# Redesigning an antibody Fv against a plant lipid-transfer-type helical domain

## The site and the starting design

A single arginine, exposed near the end of a target helix, is the most distinctive feature of this site: side chains from both antibody chains converge on it. The target is a bifunctional inhibitor/plant lipid transfer protein/seed storage helical domain-containing protein from the flowering plants (Mesangiospermae), and the sequence shown may be only one domain of it. Such domains are small helical folds held together by disulfide bonds.

Target sequence: MGRKRRSSGTAGMQLLVLWLVMRGAWDVAALTPGQCKEERNRIEEACRSSFLAKQNVSPACCQRVRVTHFVECICPISPKLASLIRAYGVKRLVGEIRRCGGTIPRNYKCGSITTPP

The binder was an antibody Fv, a heavy and a light variable domain. Residues are numbered sequentially along each chain, not by an antibody numbering scheme.

Starting design: VH: QVQLVESGGGVVQPGRSLRLSCAASGFTFSDYLMHWVRQAPGKGLEWVALIRFNGNDKYYSDSVKGRFTISRDNSKNTLYLQLKSLRPDDTAVYYCVGEDVFRSLTGFFHWGQGTLVTVSS VL: DIQMTQSPSSLSASIGDRVTITCRASRHVYEGLNWYQHKPGRAPKLLIYEADKLRAGVPSRFSGSGSGTDFTFTISSLQPEDFATYYCQQEIELPLAFGGGTKVDIK

Predicted structure:
């Protein structure tokens, strides 16, 4: 069962209301730009050495991957992610995310890149 | 500390070929993504090509695709650009650029001084 | 492709002046914007990365700000060695794209 997006901050995180995709007046789980920047920083910190060292992704990296909001926060590409995409390609990076139990939609357009099937 | 030195530029006629080289020192060359960037006289900077760590994956701007070939020899710490079917609008200073993917203490992008290619009749 | 619009294309300034250069991206580049100083016959020198981070060894009179599409580069007090051309550059996607440059000349 997929996780729903949540509002920013600890106050107000826990609200599940009636919703449908693309509801205009109610966004239950939107993160702020600052919260997304923090998520990008945390996943970079946990995963940086694993992606560069040719070793298996560490357990700490995989834990962070499972809780990261990829569509909302990572798909808007950070400079550090852009550098990794140039180095390894989208196929390899998405493969590691999925292997760790993270969720990335298939064939999803994320700026100029498209996630693999 | 980090040093990139381009060579091989010169004056050539249209339709001719040149090979540019970039000698790298002061860092682990095989850990860097390598780029070529050029600047035509009186113009801005234009990205030309990228090659990944092991030399197998290469990417080109549309302006040079099919005519230029990027390559690297990690055992010699050297980046290359083979320029074929040169045109007058390929006239530019060509820069070797190293990208530090890990964003370590040396920064992200390291540039050489450039080598001038002039294509004229 | 992402277009980078840099302004002004040139400016004249005196030693001690505050200099401000702007850069606008045609699409959101988040914090993926770099600033370079380039002098003829020399390698371009990275001054600012990730929009507002000063590279080690770069004087603190240089600063950057902005996120998304609108970015600003500032020299707080211009020094003789700062007369150069400055470029912004997005690093979010290929092709890497540069602003047209801003030449800073002696007034």
């Amino acid at each position: 069962m997929g996780r729903k997006r949540r509002s920013s901050g600890t106050a107000g995180m826990q609200l599940l209301v009636l919703w449908l995709v693309m509801r205009g007046a109610w966004d239950v789980a939107a993160l702020t730009p600052g919260q997304c920047k923090e998520e990008r920083n945390r996943i970079e910190e946990a995963c940086r050495s694993s992606f560069l060292a040719k070793q298996n992704v560490s357990p700490a990296c995989c834990q962070r991957v499972r809780v990261t909001h990829f569509v909302e926060c990572i798909c808007p590409i950070s400079p550090k992610l852009a550098s990794l995409i140039r180095a390894y390609g989208v196929k390899r990076l998405v493969g590691e995310i999925r292997r760790c139990g993270g969720t990335i939609p298939r064939n999803y357009k994320c700026g100029s890149i498209t996630t693999p099937p | 500390q980090v040093q990139l030195v381009e060579s091989g530029g010169g004056v050539v006629q249209p339709g001719r070929s040149l090979r540019l080289s970039c000698a790298a020192s002061g860092f682990t060359f095989s850990d860097y993504l390598m780029h070529w960037v050029r600047q035509a006289p009186g113009k801005g900077l234009e990205w030309v090509a990228l090659i990944r760590f092991n030399g197998n994956d290469k990417y080109y701007s549309d302006s040079v695709k099919g005519r230029f070939t990027i390559s690297r020899d990690n055992s010699k710490n050297t980046l290359y650009l083979q320029l074929k079917s040169l045109r007058p609008d390929d006239t530019a200073v060509y820069y070797c650029v190293g990208e530090d993917v890990f964003r370590s203490l040396t920064g992200f992008f390291h540039w050489g001084q450039g080598t001038l290619v002039t294509v004229s009749s | 492709d992402i277009q980078m619009t840099q302004s002004p294309s040139s400016l004249s300034a005196s030693i001690g002046d505050r200099v401000t250069i702007t850069c606008r991206a045609s699409r959101h580049v988040y914090e993926g914007l770099n600033w370079y100083q380039h002098k003829p016959g020399r390698a371009p020198k990275l001054l600012i990365y990730e929009a507002d981070k000063l590279r080690a060894g770069v004087p603190s009179r240089f600063s950057g700000s902005g996120s998304g599409t609108d970015f600003t580069f500032t020299i707080s007090s211009l020094q003789p060695e700062d007369f150069a051309t400055y470029y912004c550059q997005q690093e979010i996607e290929l092709p890497l794209a540069f602003g047209g440059g801003t030449k800073v000349d002696i007034k």

Every structure and every outcome below was computed; no binding measurement supports them.

The arginine is target Arg86. In the starting model, heavy Glu99 and light Glu91 both formed salt bridges with it, while heavy Leu33, heavy Leu50 and light Leu94 lay against it. Heavy Arg52 hydrogen-bonded to the target backbone at Ile85, Arg86 and Ala87. The light chain also covered a neighboring stretch, Pro76 to Lys80, where a loop runs into the helix. Each candidate below was compared with the parent sequence, meaning the best design reached by that point.

## 1. Light Glu91 to Val

This substitution fell in CDR-L3. Glu91 touched Pro79, formed a salt bridge with Arg86 and made a backbone hydrogen bond to the same arginine. Valine is smaller and carries no charge.

The candidate came out ahead in the prediction, by a clear but not large margin, and became the parent sequence. Val91 kept the backbone hydrogen bond to Arg86 but lost the salt bridge and the contact with Pro79. Elsewhere, heavy Ser30, Asp31 and Phe53 gained contacts with target Lys54. A possible reason is that the second acid was dispensable, since heavy Glu99 also offers Arg86 a negative charge.

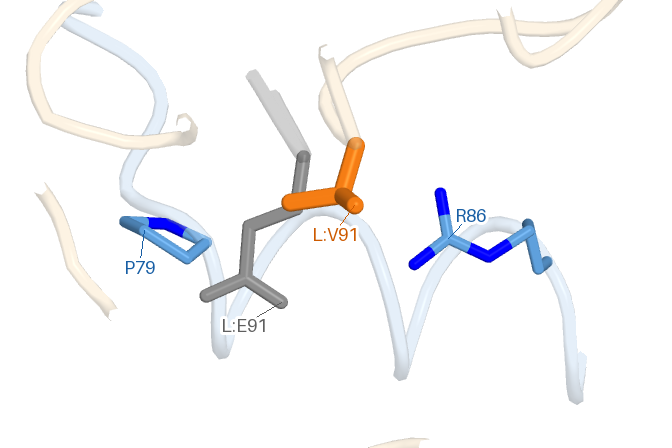
Light Glu91 to Val, with the old side chain in gray, the new one in orange and target residues Pro79 and Arg86 in blue. Dashes in these pictures mark polar contacts in a single prediction; only those that persist from model to model count as bonds in the text.

## 2. Heavy Leu33 to Asn

Leu33 sits in CDR-H1, where its apolar side chain lay against target Arg86 and Ala87. Asparagine is of similar size but ends in a polar amide.

Predicted affinity was far lower, and the parent sequence was retained. The model gave no reliable placement for Asn33, so its contacts cannot explain the result. The loss is at least consistent with a polar amide being a poor substitute for an apolar side chain beside Ala87 and the carbon chain of Arg86.

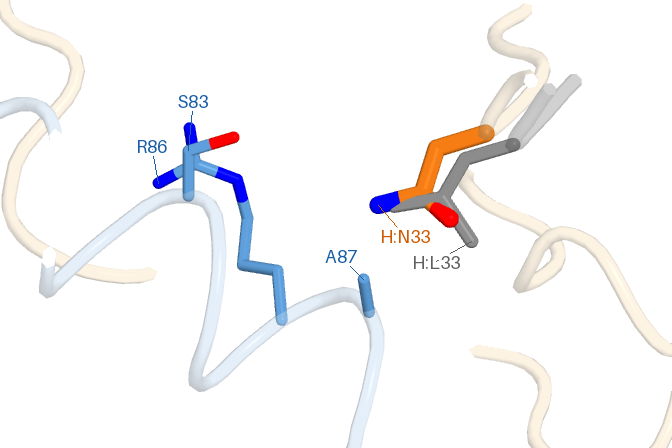
Close-up of heavy Leu33 to Asn with target residues Ser83, Arg86 and Ala87.

## 3. Light Tyr30 to Thr

Tyr30, in CDR-L1, rested its large aromatic ring on target Pro76 and Ile77. Threonine is much smaller, though it too carries a hydroxyl group.

This substitution was predicted to be strongly advantageous, and the candidate became the parent sequence. Thr30 still touched Pro76, and its side chain now hydrogen-bonded to the backbone of Ile77. Light Glu31 and Ile92 gained contact with Pro79, while heavy Phe108 lost its own. The likely benefit is that a compact side chain could pair a polar group with the target backbone without giving up all apolar contact.

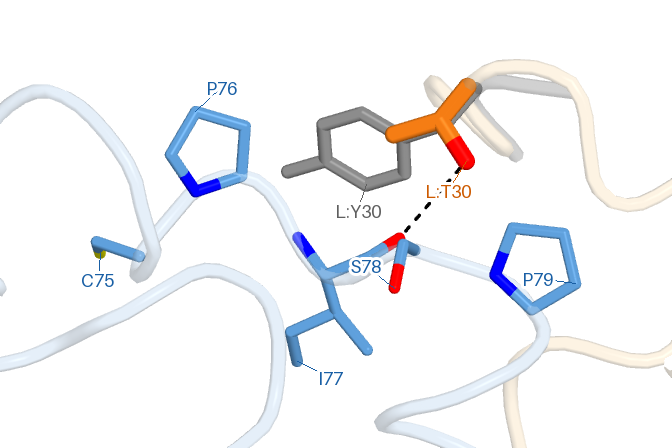
Close-up of light Tyr30 to Thr with target residues Cys75, Pro76, Ile77, Ser78 and Pro79.

## 4. Light Glu31 to Trp

Glu31 is the next residue along CDR-L1. In the parent sequence it touched Pro79; the salt bridge to Arg40 seen in the starting design was no longer among its contacts. Tryptophan replaced a charged chain with a broad aromatic one.

The candidate was ahead of its parent, again by a clear margin, and was carried forward. Trp31 lay across target Arg40, Ser78 and Pro79. Its larger surface probably accounts for the gain, as an aromatic ring system can cover a proline and also sit favorably against an arginine.

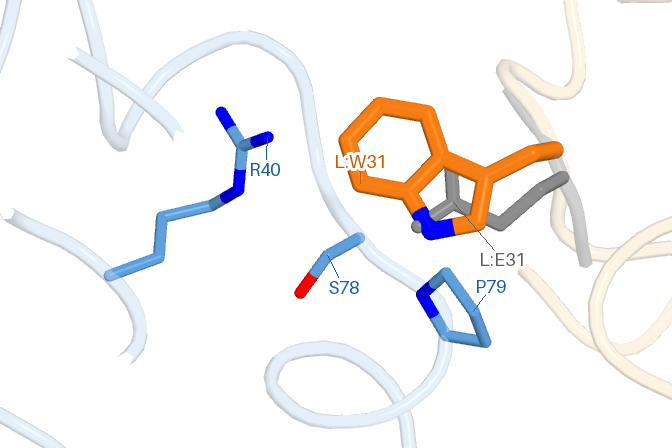
Close-up of light Glu31 to Trp with target residues Arg40, Ser78 and Pro79.

## 5. Light Thr30 to Asp

This candidate returned to CDR-L1 position 30, where Thr30 touched Pro76 and hydrogen-bonded through its side chain to the backbone of Ile77. Aspartate is close to threonine in size but negatively charged.

It was predicted to be severely damaging, so the parent sequence stood. Asp30 made only marginal contact with Pro76 and Ile77, and the hydrogen bond was gone. A charged group probably pays a cost for sitting at this largely apolar patch, with no listed partner to repay it.

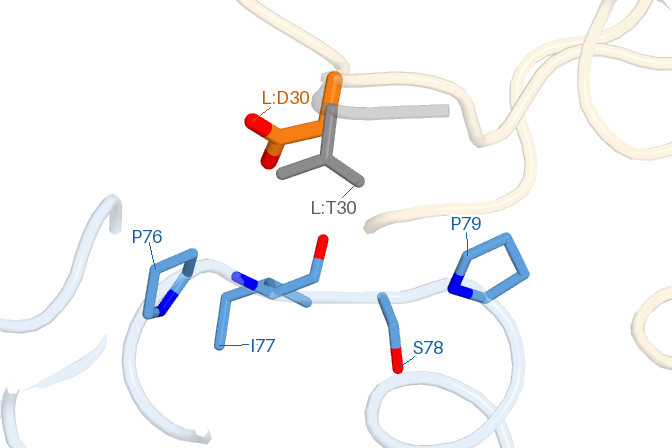
Close-up of light Thr30 to Asp with target residues Pro76, Ile77, Ser78 and Pro79.

## 6. Light Trp31 to His

Trp31 covered target Arg40, Ser78 and Pro79 from CDR-L1. Histidine keeps an aromatic ring, but a smaller and more polar one.

The candidate came out behind in the prediction, plainly though not drastically, and was not adopted. His31 still touched Ser78 and Pro79 but no longer reached Arg40. Light Glu93 gained a hydrogen bond to the backbone of Ser112, which evidently did not compensate. The smaller ring, with less surface to offer, is the simplest explanation.

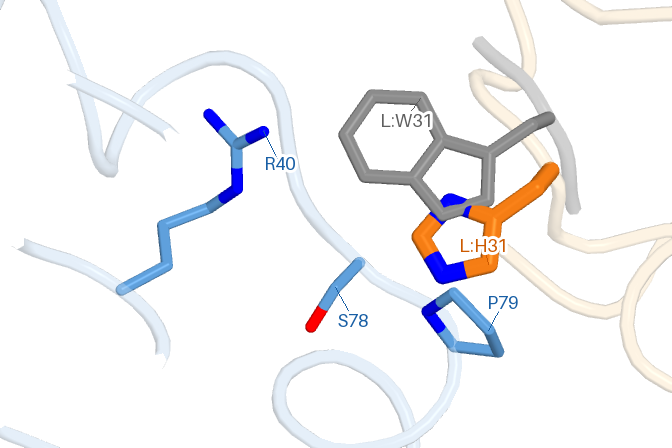
Close-up of light Trp31 to His with target residues Arg40, Ser78 and Pro79.

## 7. Light Gly32 to Val

Gly32 follows Trp31 in CDR-L1. Having no side chain, it made only slight contact with target Pro79. Valine adds a branched apolar group.

Predicted affinity was far lower, and the parent sequence was kept. Val32 did gain contact with Ser78 and Pro79, and heavy Glu99 gained contact with Arg86, but light Ile92 lost its hold on Pro79. The added bulk may have disturbed neighbors that were already well placed, so that new contacts at one residue did not mean a better interface.

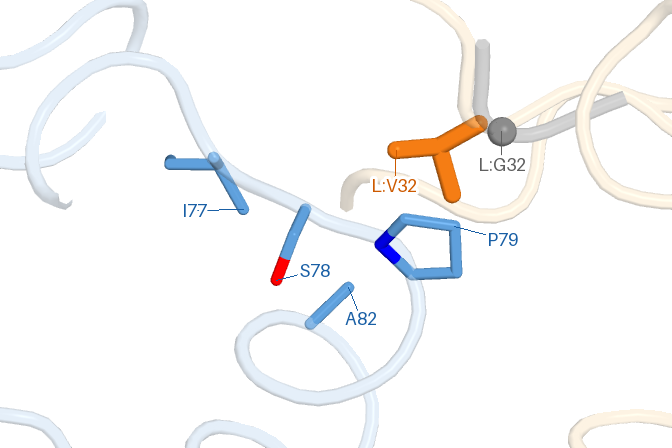
Close-up of light Gly32 to Val with target residues Ile77, Ser78, Pro79 and Ala82.

## 8. Heavy Ser30 to Gln

Ser30 lies in CDR-H1, at the edge of the interface near target Lys54, to which its backbone made a hydrogen bond. Glutamine is longer but also polar and uncharged.

The substitution was predicted to be tolerated, with affinity about the same as before; the parent sequence did not change. Gln30 made the same backbone hydrogen bond to Lys54. Since that bond does not depend on the side chain, a near-neutral result is unsurprising.

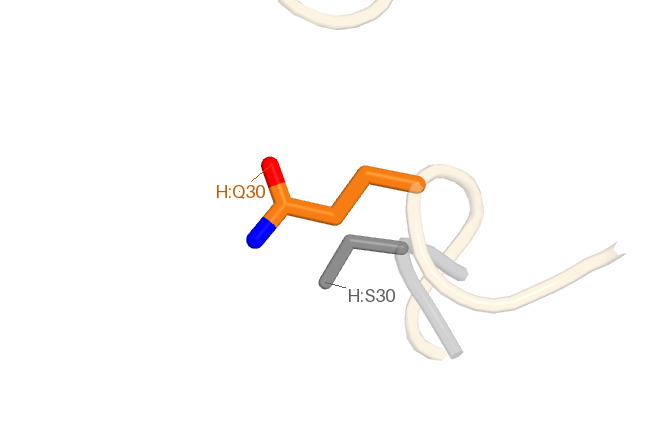
Close-up of heavy Ser30 to Gln, where no target residue is close enough to be drawn.

## 9. Light Thr30 to Ile

Here Thr30, with its contact to Pro76 and its side-chain hydrogen bond to the backbone of Ile77, was exchanged for isoleucine. This side chain is also branched, but it is larger and has no hydroxyl group.

The candidate fell far behind in the prediction and was set aside. Ile30 touched both Pro76 and Ile77, yet could not form the hydrogen bond. Apolar contact alone therefore seems insufficient at this position, and the missing polar group is the likeliest cause.

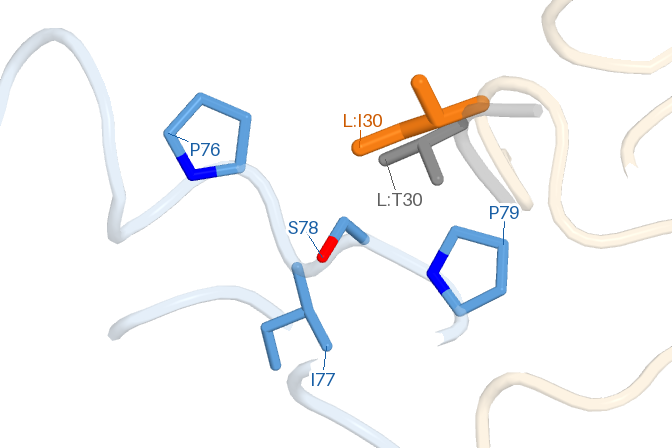
Close-up of light Thr30 to Ile with target residues Pro76, Ile77, Ser78 and Pro79.

## 10. Heavy Asp31 to Glu

Asp31, in CDR-H1, formed a salt bridge with target Lys54. Glutamate has the same charge on a chain one carbon longer.

Predicted affinity was essentially unchanged, and the parent sequence remained in place. The contacts, however, did change: Glu31 only grazed Leu52 and Lys54, the salt bridge disappeared, and heavy Ser30 and Phe53 also lost their contacts with Lys54. That so much could go at so little predicted cost suggests that the Lys54 contacts contribute little, perhaps because a lysine at the edge can remain in water.

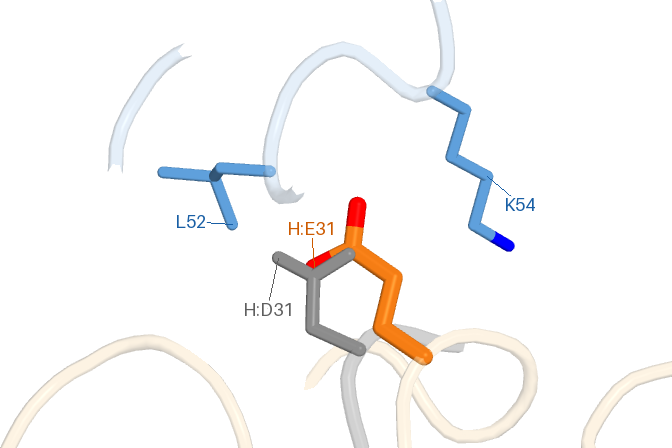
Close-up of heavy Asp31 to Glu with target residues Leu52 and Lys54.

## 11. Light Lys53 to Glu

Lys53 belongs to CDR-L2 and sat near target Lys80, a pairing of like charges that should be mildly unfavorable. Glutamate reverses the charge.

The candidate was predicted to be neither better nor worse to any meaningful degree, and it did not replace the parent sequence. Glu53 made no lasting contact with the target. Removing the repulsion might have been expected to help, but without a contact to Lys80 the new charge probably had little effect.

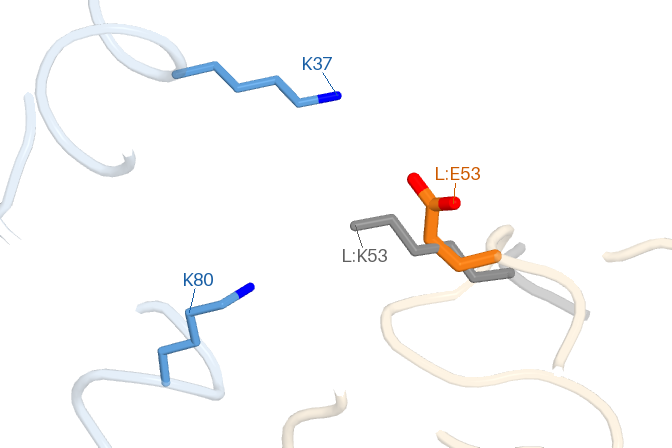
Close-up of light Lys53 to Glu with target residues Lys37 and Lys80.

## 12. Heavy Ser30 to Gly

Ser30 in CDR-H1, whose backbone hydrogen-bonded to target Lys54, was this time reduced to glycine, which removed the side chain altogether.

This too was predicted to be tolerated, at about the parent's affinity, and the parent sequence was retained. Gly30 kept the backbone hydrogen bond to Lys54. The side chain at this position appears to matter little, whether long or absent.

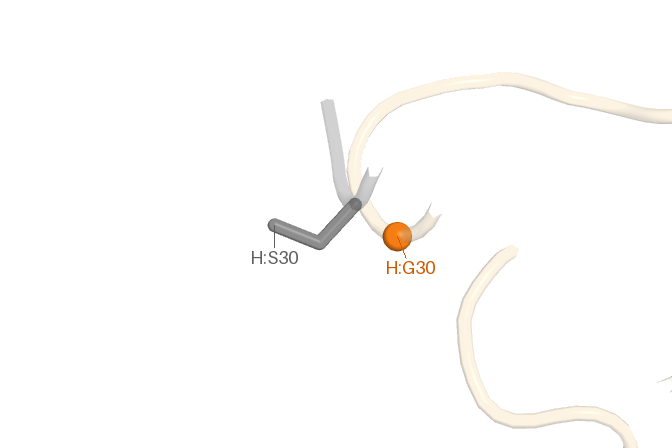
Close-up of heavy Ser30 to Gly, where no target residue is close enough to be drawn.

## 13. Heavy Leu50 to Trp

Leu50, in CDR-H2, lay against target Arg86. Tryptophan offers a much larger aromatic surface to the same arginine.

The prediction placed the candidate level with its parent, which was kept. Trp50 still lay against Arg86, but heavy Arg52 lost its hydrogen bond to the backbone of Ile85. Any benefit from the larger ring may have been offset by that loss, though the contacts do not settle the point.

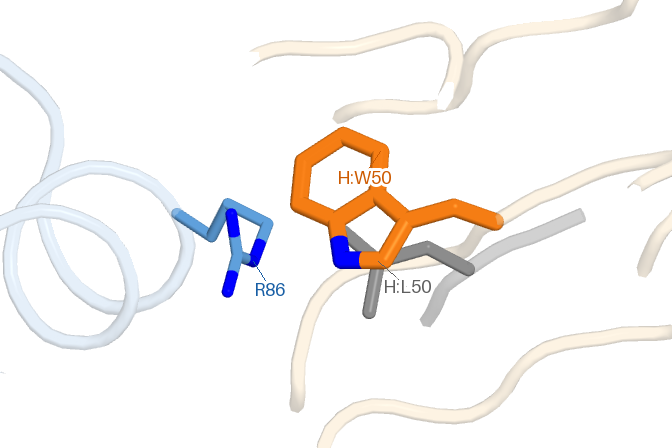
Close-up of heavy Leu50 to Trp with target residue Arg86.

## 14. Light Lys53 to Arg

Lys53 in CDR-L2, close to the like-charged Lys80 of the target, was replaced by arginine, which preserves the positive charge on a bulkier head group.

Predicted affinity was again about the same, and the parent sequence stood. Arg53 made no lasting contact with the target. The side chain seems too loosely engaged here for its identity to weigh heavily.

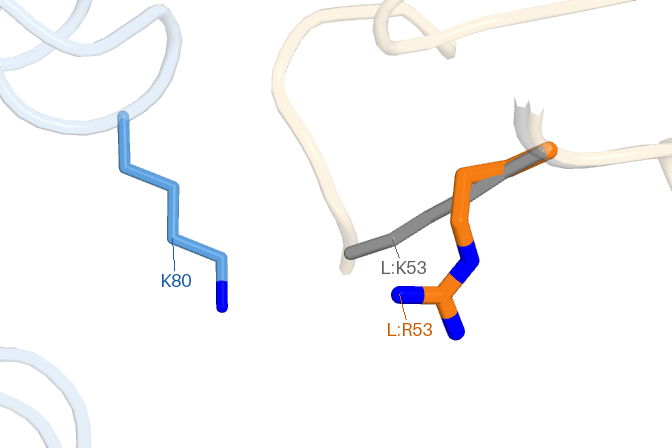
Close-up of light Lys53 to Arg with target residue Lys80.

## 15. Light Gly32 to Phe

The substitution placed a large aromatic ring at Gly32 of CDR-L1, the residue that only skimmed target Pro79.

It was predicted to be severely damaging, and the parent sequence was not displaced. The model gave no dependable position for Phe32, so the contacts offer no direct explanation. Excess bulk where glycine had no side chain is a reasonable inference.

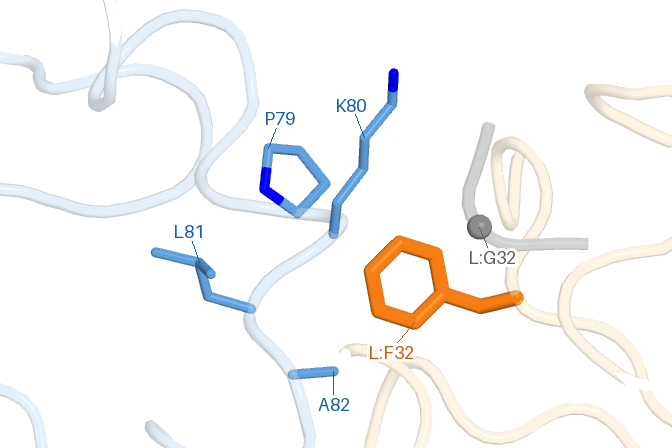
Close-up of light Gly32 to Phe with target residues Pro79, Lys80, Leu81 and Ala82.

## The final design

The best design overall was the candidate from trial 4, which carried three light-chain substitutions: Glu91 to Val, Tyr30 to Thr and Glu31 to Trp. Its predicted affinity was far higher than that of the starting design.

Final design: VH: QVQLVESGGGVVQPGRSLRLSCAASGFTFSDYLMHWVRQAPGKGLEWVALIRFNGNDKYYSDSVKGRFTISRDNSKNTLYLQLKSLRPDDTAVYYCVGEDVFRSLTGFFHWGQGTLVTVSS VL: DIQMTQSPSSLSASIGDRVTITCRASRHVTWGLNWYQHKPGRAPKLLIYEADKLRAGVPSRFSGSGSGTDFTFTISSLQPEDFATYYCQQVIELPLAFGGGTKVDIK

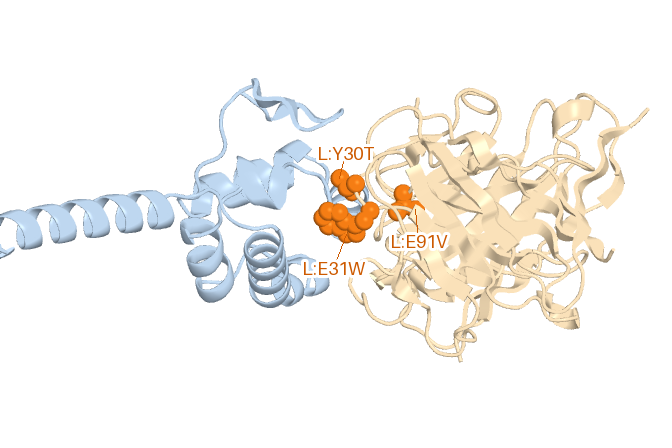
The whole final complex, with the target in pale blue, the binder in pale orange and the side chains that differ from the start as orange spheres.

## What this target favors in a binder

The predictions favor a binder that surrounds target Arg86 with apolar side chains and at least one acid. In the final model, heavy Leu33, heavy Leu50 and light Leu94 supplied the former and heavy Glu99 the latter. Heavy position 33 appeared to need an apolar residue, although only asparagine was tried. Heavy position 50 accepted leucine or tryptophan. At light position 91, valine was preferred to a second acid. Heavy Arg52 and Glu99 were never varied, so their importance is inferred from contacts alone.

The Pro76 to Pro79 stretch was the more exacting region. Light position 30 favored threonine, small and with an uncharged hydroxyl group; the larger tyrosine, charged aspartate and purely apolar isoleucine all fared much worse. Light position 31 favored a broad aromatic side chain, with tryptophan ahead of both histidine and glutamate. Light position 32 was best left as glycine, since both larger residues tried there were strongly unfavorable.

The edges were more forgiving. Heavy positions 30 and 31, near Lys54, and light position 53, near Lys80, changed with little predicted effect. What the predictions advise against is a polar amide at heavy position 33, a charge or lost hydroxyl at light position 30, and any added bulk at light position 32.